Engineer: The target is a sulfotransferase: MDRAIVINSFGRGGSNILANMIGSSPGVLMTFDEFWQFYYNGGWNLPPKVYRRLGVRAGKLASRSVFYAKRFQKRLERSIQASIAADYQLRKERGLDLALARHVLFKVTEYDIFLNSEIEKQFEETIFVGLVRNGYGLCDSWKRRGVPAMMAGRVYSHIAGEMLEEQAARNNYLLVRFEDMVADPLRFLDRLYAHLELPRPREDAYIHNPKGYGPGQEAAASASRTMRLVDKSYWASLLAENINAAAMERLTSDDLKDFNTYASGVMESLYEVRWSSPAPERAEG

The starting minibinder is: MTDLQIKFKLKEEINDLKYFLDVVDDYREYMAKGELSEKEGEKAKQEIATFVRWAVKDGEELVEKYKDNPKFKKYLEAIEKHVKELKKFLEEV

Structure prediction before any mutation:
Amino acid sequence: MDRAIVINSFGRGGSNILANMIGSSPGVLMTFDEFWQFYYNGGWNLPPKVYRRLGVRAGKLASRSVFYAKRFQKRLERSIQASIAADYQLRKERGLDLALARHVLFKVTEYDIFLNSEIEKQFEETIFVGLVRNGYGLCDSWKRRGVPAMMAGRVYSHIAGEMLEEQAARNNYLLVRFEDMVADPLRFLDRLYAHLELPRPREDAYIHNPKGYGPGQEAAASASRTMRLVDKSYWASLLAENINAAAMERLTSDDLKDFNTYASGVMESLYEVRWSSPAPERAEG
Amino acid sequence: MTDLQIKFKLKEEINDLKYFLDVVDDYREYMAKGELSEKEGEKAKQEIATFVRWAVKDGEELVEKYKDNPKFKKYLEAIEKHVKELKKFLEEV
């Protein structure tokens, strides 16, 4: 396999849906590994506590190390081979045609976006797809998991900013929106496949895998239990409604102010200037 | 901190220590196979040792902090085991 497709995304940003869309192509074998700085303690050069102490500088320091770079390459090669073998077997068991497979699909979440160039070194051709989501929707989702809005804004600014820089610096980087994907999934799929030059699956061979992406062997085992082939029309109906409007109702004025401390610039670049204007407080009655 | 938050912190430390044991194993393999020059190997050893010292110190502090609470005994024993193994590497530095 001499070609790669790399998804860059936020945590909670819709990357599993996008992976199912791309992975439905008979031209694609999926890695079930999700590269994110918290994936391992084994997949990137440094543990999460070092990233918490040094922030973005941790990745920059690690990239200067010959040992850590070599270790990453060797582990990436093993992970690619194991994941390809697992997905190949799952597709064979489901009667799918494997003769057209030419691409390996990677999910690269959050700060692991700094690994794009290292993955690219392993393939003759790589295409990147940056999946953004409305920052207020992510802020709401992360708040319900205990992440303060100020931190959510910082993380959003870092990751969305890097996606914009990658798009500007590369001629092989497609930036797509979660909101477009869920609003009209079949139109989104058509545009995506045309851009990636992917063969279409049979009408009854679209992948529905609600749980099967994540670290290593656990992801492959989960995919064995949950991956199904479905008809195109049913598959499209499974894609969820847009919940961003509900997020605006749940976030407080302080949440929006805190989030926008870091994220207003990238939000304007991605989603229009309106996102920088706070809503009136609900107590204005 | 709640007991669940403490257990999460202890598990995170166990995972960090196991990560560095795996890093040390890879380092030794690369040196044995000649995949790092002597200069590259020395630099790598010092880089690894820097982070291993941080992880060992954190592990020792957690063991001392929670040593008298039997709820955490199993986690603290795992930390102590891995710290001991990593200290063997530090003796080579």

Analyst: The structures and every shift in binding are computational predictions, unconfirmed by measurement.

Engineer: How does Y30F compare with the starting design?

Analyst: It probably outperforms it, so Y30F is kept. Like the tyrosine, binder Phe30 in the first helix rests against target Phe67, Lys70, Arg71 and Lys74. A plain ring may better suit the aromatic ring and long carbon stems there, though the unchanged partners leave the reason uncertain.

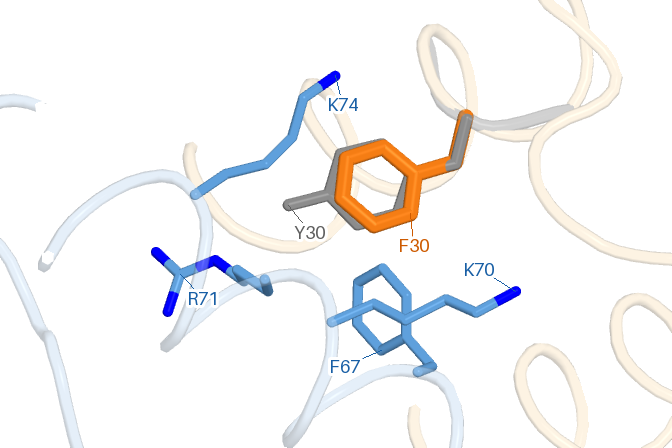
Y30F is shown with the old side chain gray, the new one orange, and target Phe67, Lys70, Arg71 and Lys74 blue. Dashes in these pictures mark polar contacts in a single prediction; the text counts only contacts that most of the models share.

Engineer: Does binding drop if L4H is added?

Analyst: Yes, it is predicted to drop. Binder Leu4 lies against target Arg144, Arg145 and Gly146, whereas the more polar histidine finds no lasting contact. Binder Phe8 also leaves target Gly146 and Val147, suggesting that leucine helps seat this end of the helix.

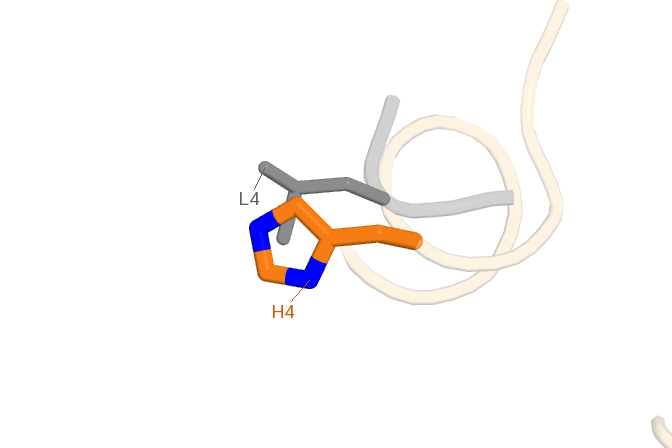
L4H is shown with no target residue near enough to draw.

Engineer: Is K9F+D16S harmful or helpful to the complex?

Analyst: Helpful, by prediction, and both changes carry forward. Binder Lys9 has no stable partner, but Phe9 reaches target Pro148 and Met151, a natural nonpolar match. Binder Ser16 stays against target Pro47 while giving up the aspartate's salt bridge to target Lys49. The new packing may outweigh that loss, but neither change can be credited alone.

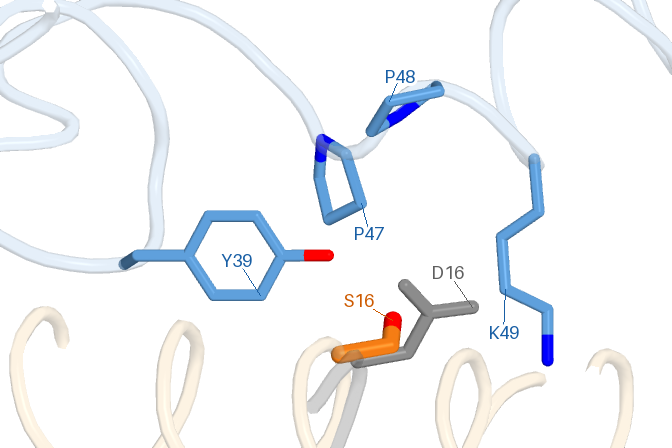
D16S is shown beside target Tyr39, Pro47, Pro48 and Lys49.

Engineer: Does D26Y+E47Y make the binder stickier?

Analyst: No, it is expected to be less sticky. Binder Tyr26 touches more of the target and hydrogen bonds to its Arg78, but forfeits the aspartate's salt bridges to target Arg71 and Arg75. Binder Tyr47 trades a hydrogen bond with target Ser65 for contact with target Tyr68. The added packing apparently fails to repay the lost polar pairings.

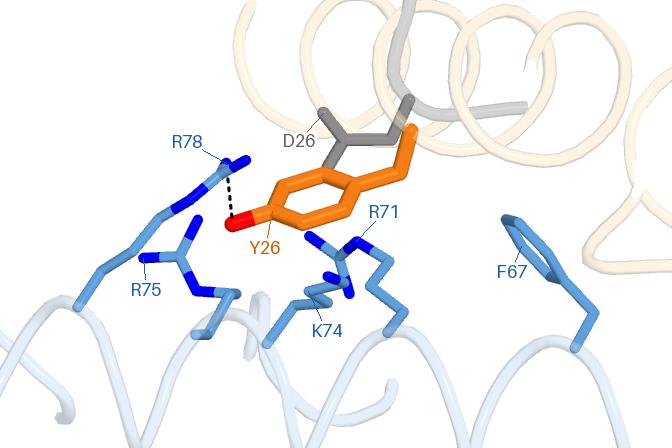
D26Y is shown with target Phe67, Arg71, Lys74, Arg75 and Arg78.

Engineer: How does F30I compare with the best design so far?

Analyst: It probably matches it, and binder Phe30 stays. Isoleucine meets the same target residues, Phe67, Lys70, Arg71 and Lys74, while nearby binder residues exchange some polar contacts for packing. The site seems to welcome nonpolar bulk without requiring a ring.

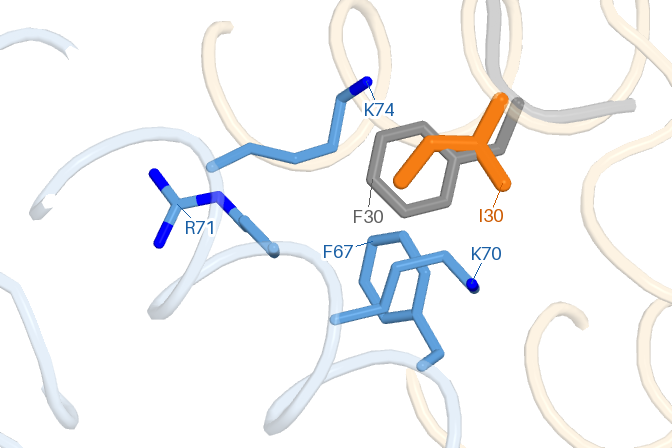
F30I is shown against target Phe67, Lys70, Arg71 and Lys74.

Engineer: Does binding fall in the D26W+W54D mutant?

Analyst: Yes, predicted binding falls sharply. Binder Trp26 spreads over the target but loses the salt bridges to its Arg71 and Arg75. In the binder's second helix, Asp54 pairs with target Arg53 but gives up the tryptophan's packing against target Lys49, Val50 and Arg53. Either loss could contribute.

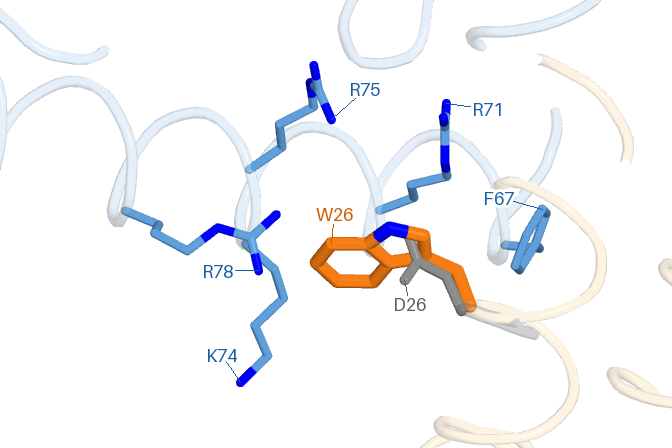
D26W is shown with target Phe67, Arg71, Lys74, Arg75 and Arg78.

Engineer: Does Q5Y+V23Y help or harm the complex?

Analyst: It is predicted to be very harmful. Binder Tyr5 only grazes target Gly146, where glutamine sits closely, and binder Leu4 loses target Arg145. Binder Tyr23 keeps the valine's partners, target Phe67 and Tyr68, and adds target Arg71. The rings may be too bulky, but the contacts don't explain so large a decline.

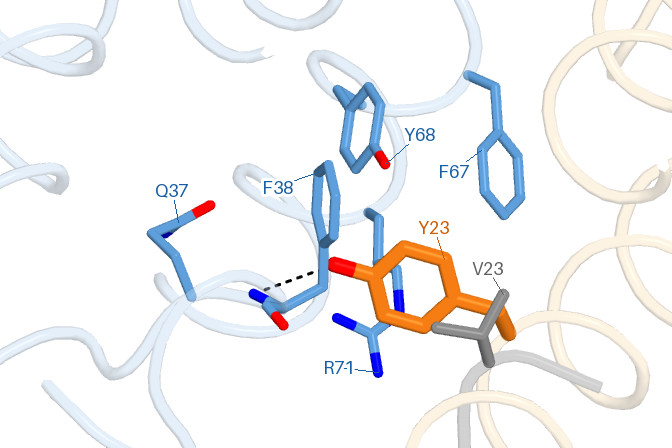
V23Y is shown among target Gln37, Phe38, Phe67, Tyr68 and Arg71.

Engineer: Is the binder stickier with E13K?

Analyst: No, less sticky in the prediction. Binder Glu13 forms a salt bridge with target Lys49; lysine leaves only a backbone hydrogen bond to target Asn45. Binder Glu12 also loses its bridge to target Arg52. Positive charge seems ill suited to this basic patch.

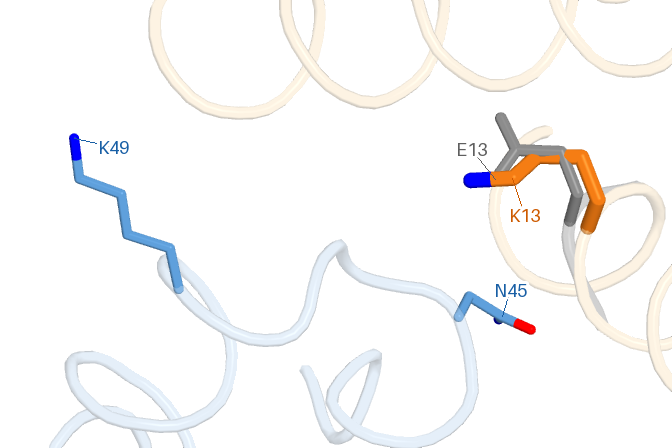
E13K is shown near target Asn45 and Lys49.

Engineer: How does S16E+F51L fare against the best design so far?

Analyst: It probably comes out level, and neither change is kept. Binder Glu16 restores a salt bridge to target Lys49, while the smaller binder Leu51 holds target Val50 but loses target Leu46. A gain and a loss may cancel, or both may matter little.

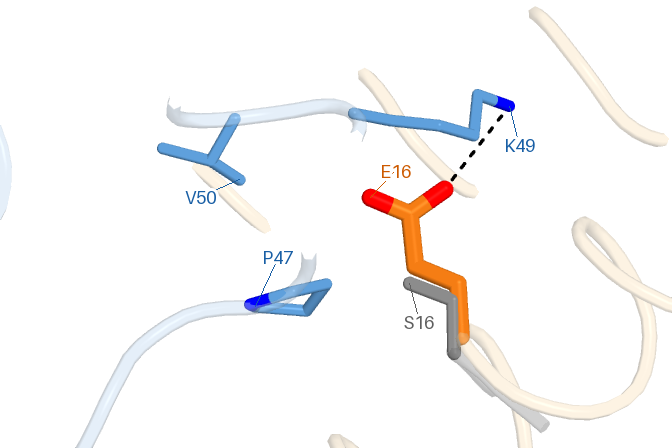
S16E is shown beside target Pro47, Lys49 and Val50.

Engineer: Does binding drop with L4F?

Analyst: Yes, computed binding drops. Binder Phe4 meets target Arg144, Arg145 and Gly146 just as leucine does, so its own contacts don't explain this. Binder Phe8 loses target Met151, however, hinting that the larger ring disturbs its neighbour.

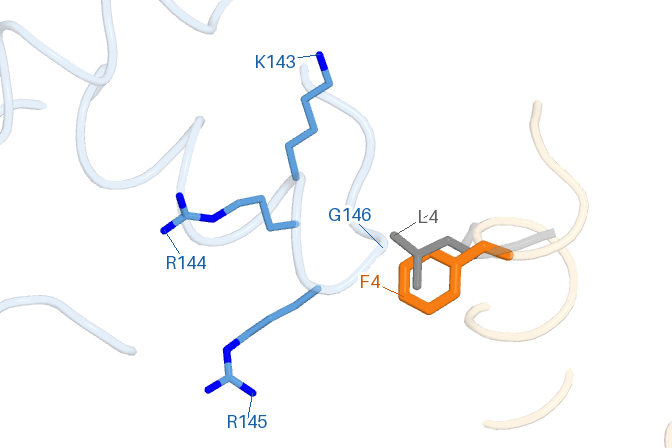
L4F is shown with target Lys143, Arg144, Arg145 and Gly146.

Engineer: Is F8H+D22R harmful or helpful?

Analyst: Harmful, as modelled. Binder His8 retains target Gly146 and Val147 but lacks the phenylalanine's contact with target Met151. Binder position 22 only brushes the target either way, though arginine puts positive charge near target Arg71. Reduced packing and repulsion are both plausible causes.

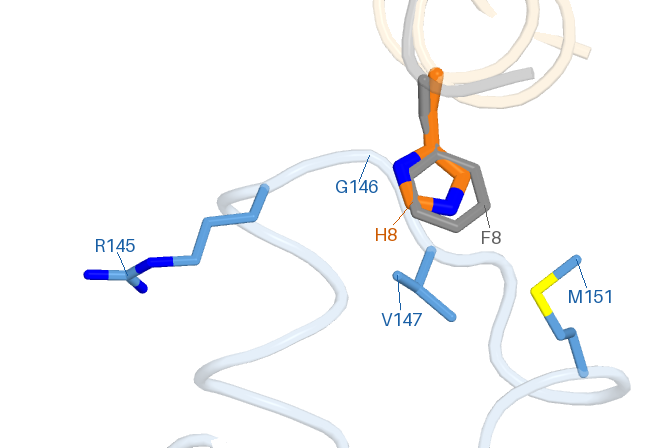
F8H is shown with target Arg145, Gly146, Val147 and Met151.

Engineer: Does F8E+F20L make it stickier?

Analyst: No, it is predicted to be far less sticky. Binder Glu8 loses hold of target Gly146, Val147 and Met151, a largely nonpolar patch that offers a charge little. Binder Leu20 loses target Pro47, and the binder shifts position. Either missing ring could be responsible.

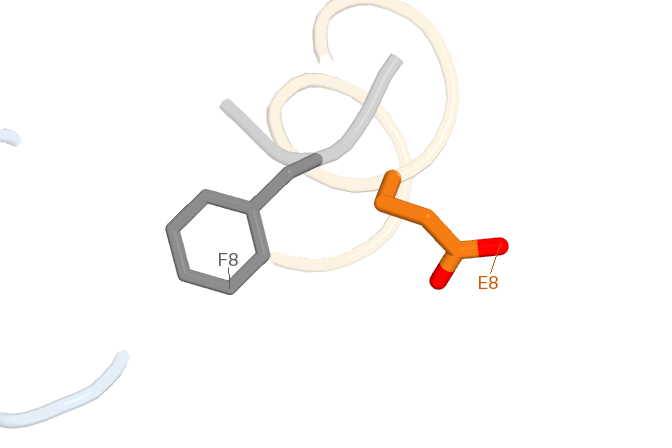
F8E is shown with no target residue within drawing range.

Engineer: How does S16P compare with the best design so far?

Analyst: It probably underperforms it. Binder Pro16 lacks the serine's contact with target Pro47, and binder Tyr19 no longer lies against target Asn45 and Leu46. Proline cannot donate a backbone hydrogen bond, so it may distort the helix here.

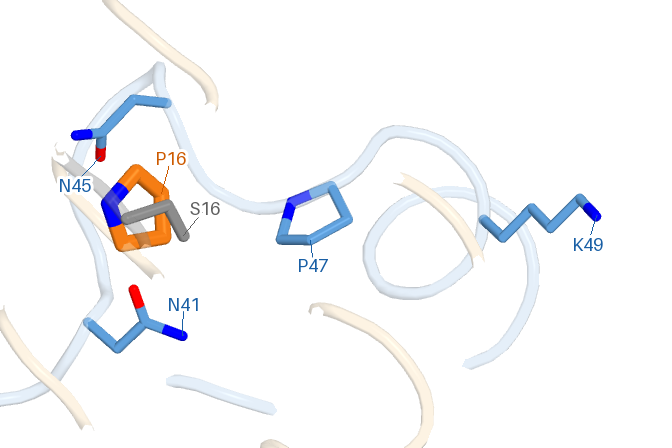
S16P is shown near target Asn41, Asn45, Pro47 and Lys49.

Engineer: Does binding drop in the F20H mutant?

Analyst: No, predicted binding climbs steeply, and F20H is kept. Binder His20 rests on target Pro47 as phenylalanine does. Elsewhere, binder Ile48 and Phe51 gain target Tyr68 and binder Val23 gains target Arg71, although binder Trp54 leaves target Lys49 and Val50. A smaller, more polar ring may let the helices settle better, but the size of the gain isn't obvious from the contacts.

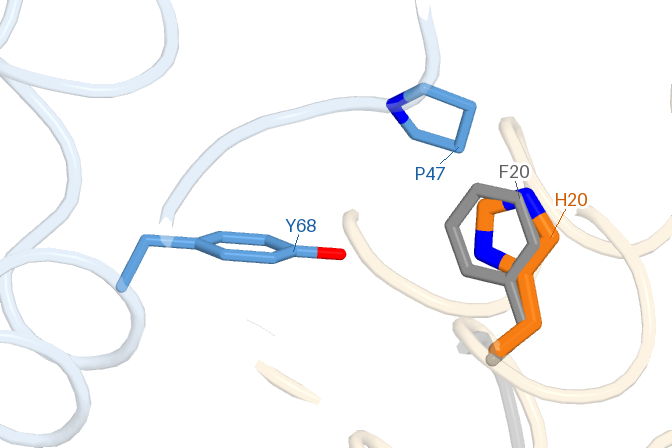
F20H is shown with target Pro47 and Tyr68.

Engineer: Is adding D22Q+E35Y helpful or harmful?

Analyst: Neither; it is predicted to be roughly neutral and is not kept. Binder position 22 stays at the fringe of the interface. In the binder's loop, Tyr35 preserves the backbone hydrogen bond to target Lys70 and replaces a salt bridge to target Lys74 with packing, perhaps an even trade.

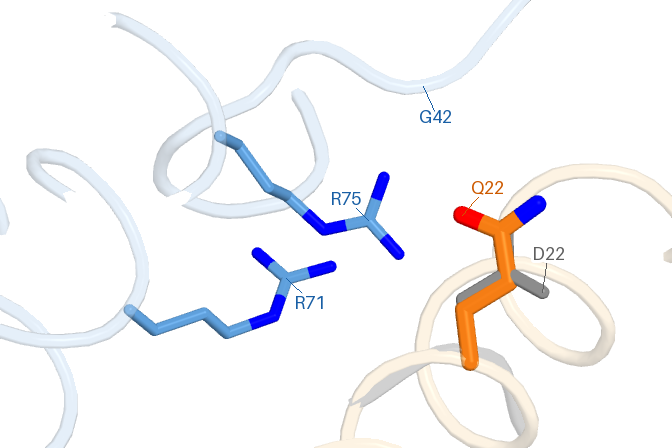
D22Q is shown near target Gly42, Arg71 and Arg75.

Engineer: Does E13M make the binder stickier?

Analyst: No, it is expected to be less sticky. Binder Met13 loses the bridge to target Lys49 and finds no steady replacement. The binder shifts, and its Glu12 parts from target Arg52. Since neutral methionine and positive lysine both fare worse, the negative charge itself probably matters.

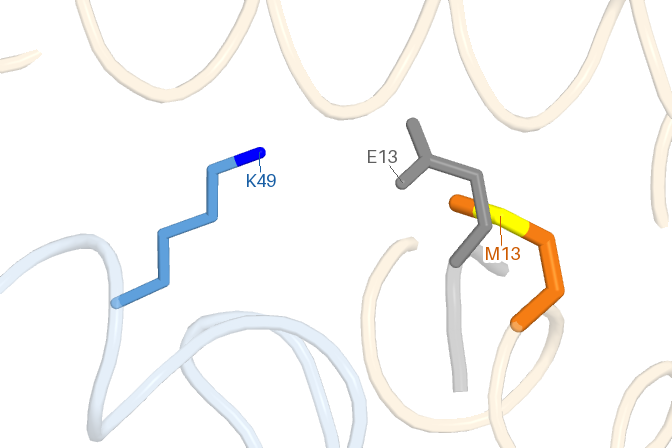
E13M is shown beside target Lys49.

Engineer: Which design is best overall?

Analyst: The one carrying K9F+D16S+F20H+Y30F, which is predicted to bind far better than the start, with a confidently modelled interface: MTDLQIKFFLKEEINSLKYHLDVVDDYREFMAKGELSEKEGEKAKQEIATFVRWAVKDGEELVEKYKDNPKFKKYLEAIEKHVKELKKFLEEV

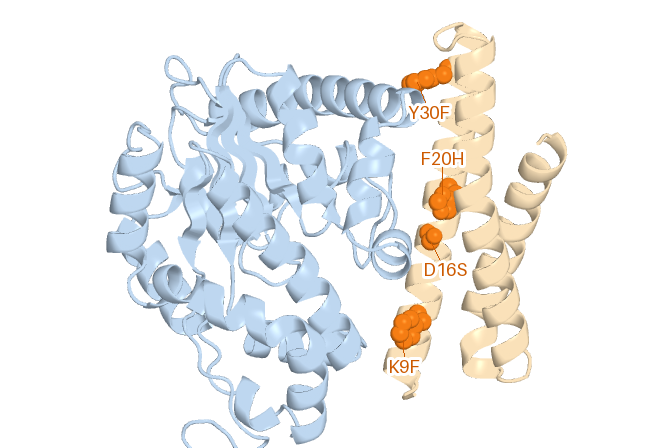
The whole final complex is shown with the target pale blue, the binder pale orange, and side chains that differ from the start as orange spheres.

Engineer: What does this target want from a binder?

Analyst: The predictions favor nonpolar packing combined with acids facing the target's basic residues. On the binder, that means Leu4, Phe8 and Phe9 along the target stretch from Arg144 to Met151, and phenylalanine or isoleucine at position 30 beside target Phe67. Against target Pro47, they favor histidine at binder position 20, with serine a good fit at 16. Binder Glu13 should face target Lys49. Paired changes suggest, less firmly, keeping binder Asp26 opposite target Arg71 and Arg75, along with the binder's compact Val23 and bulky Trp54.

On the binder, the predictions discourage histidine or phenylalanine at 4, losing the acid at 13 and proline at 16. Again from paired changes, they also disfavor polar residues at 8 and large rings at 5, 23 or 26, even where a ring touches more of the target.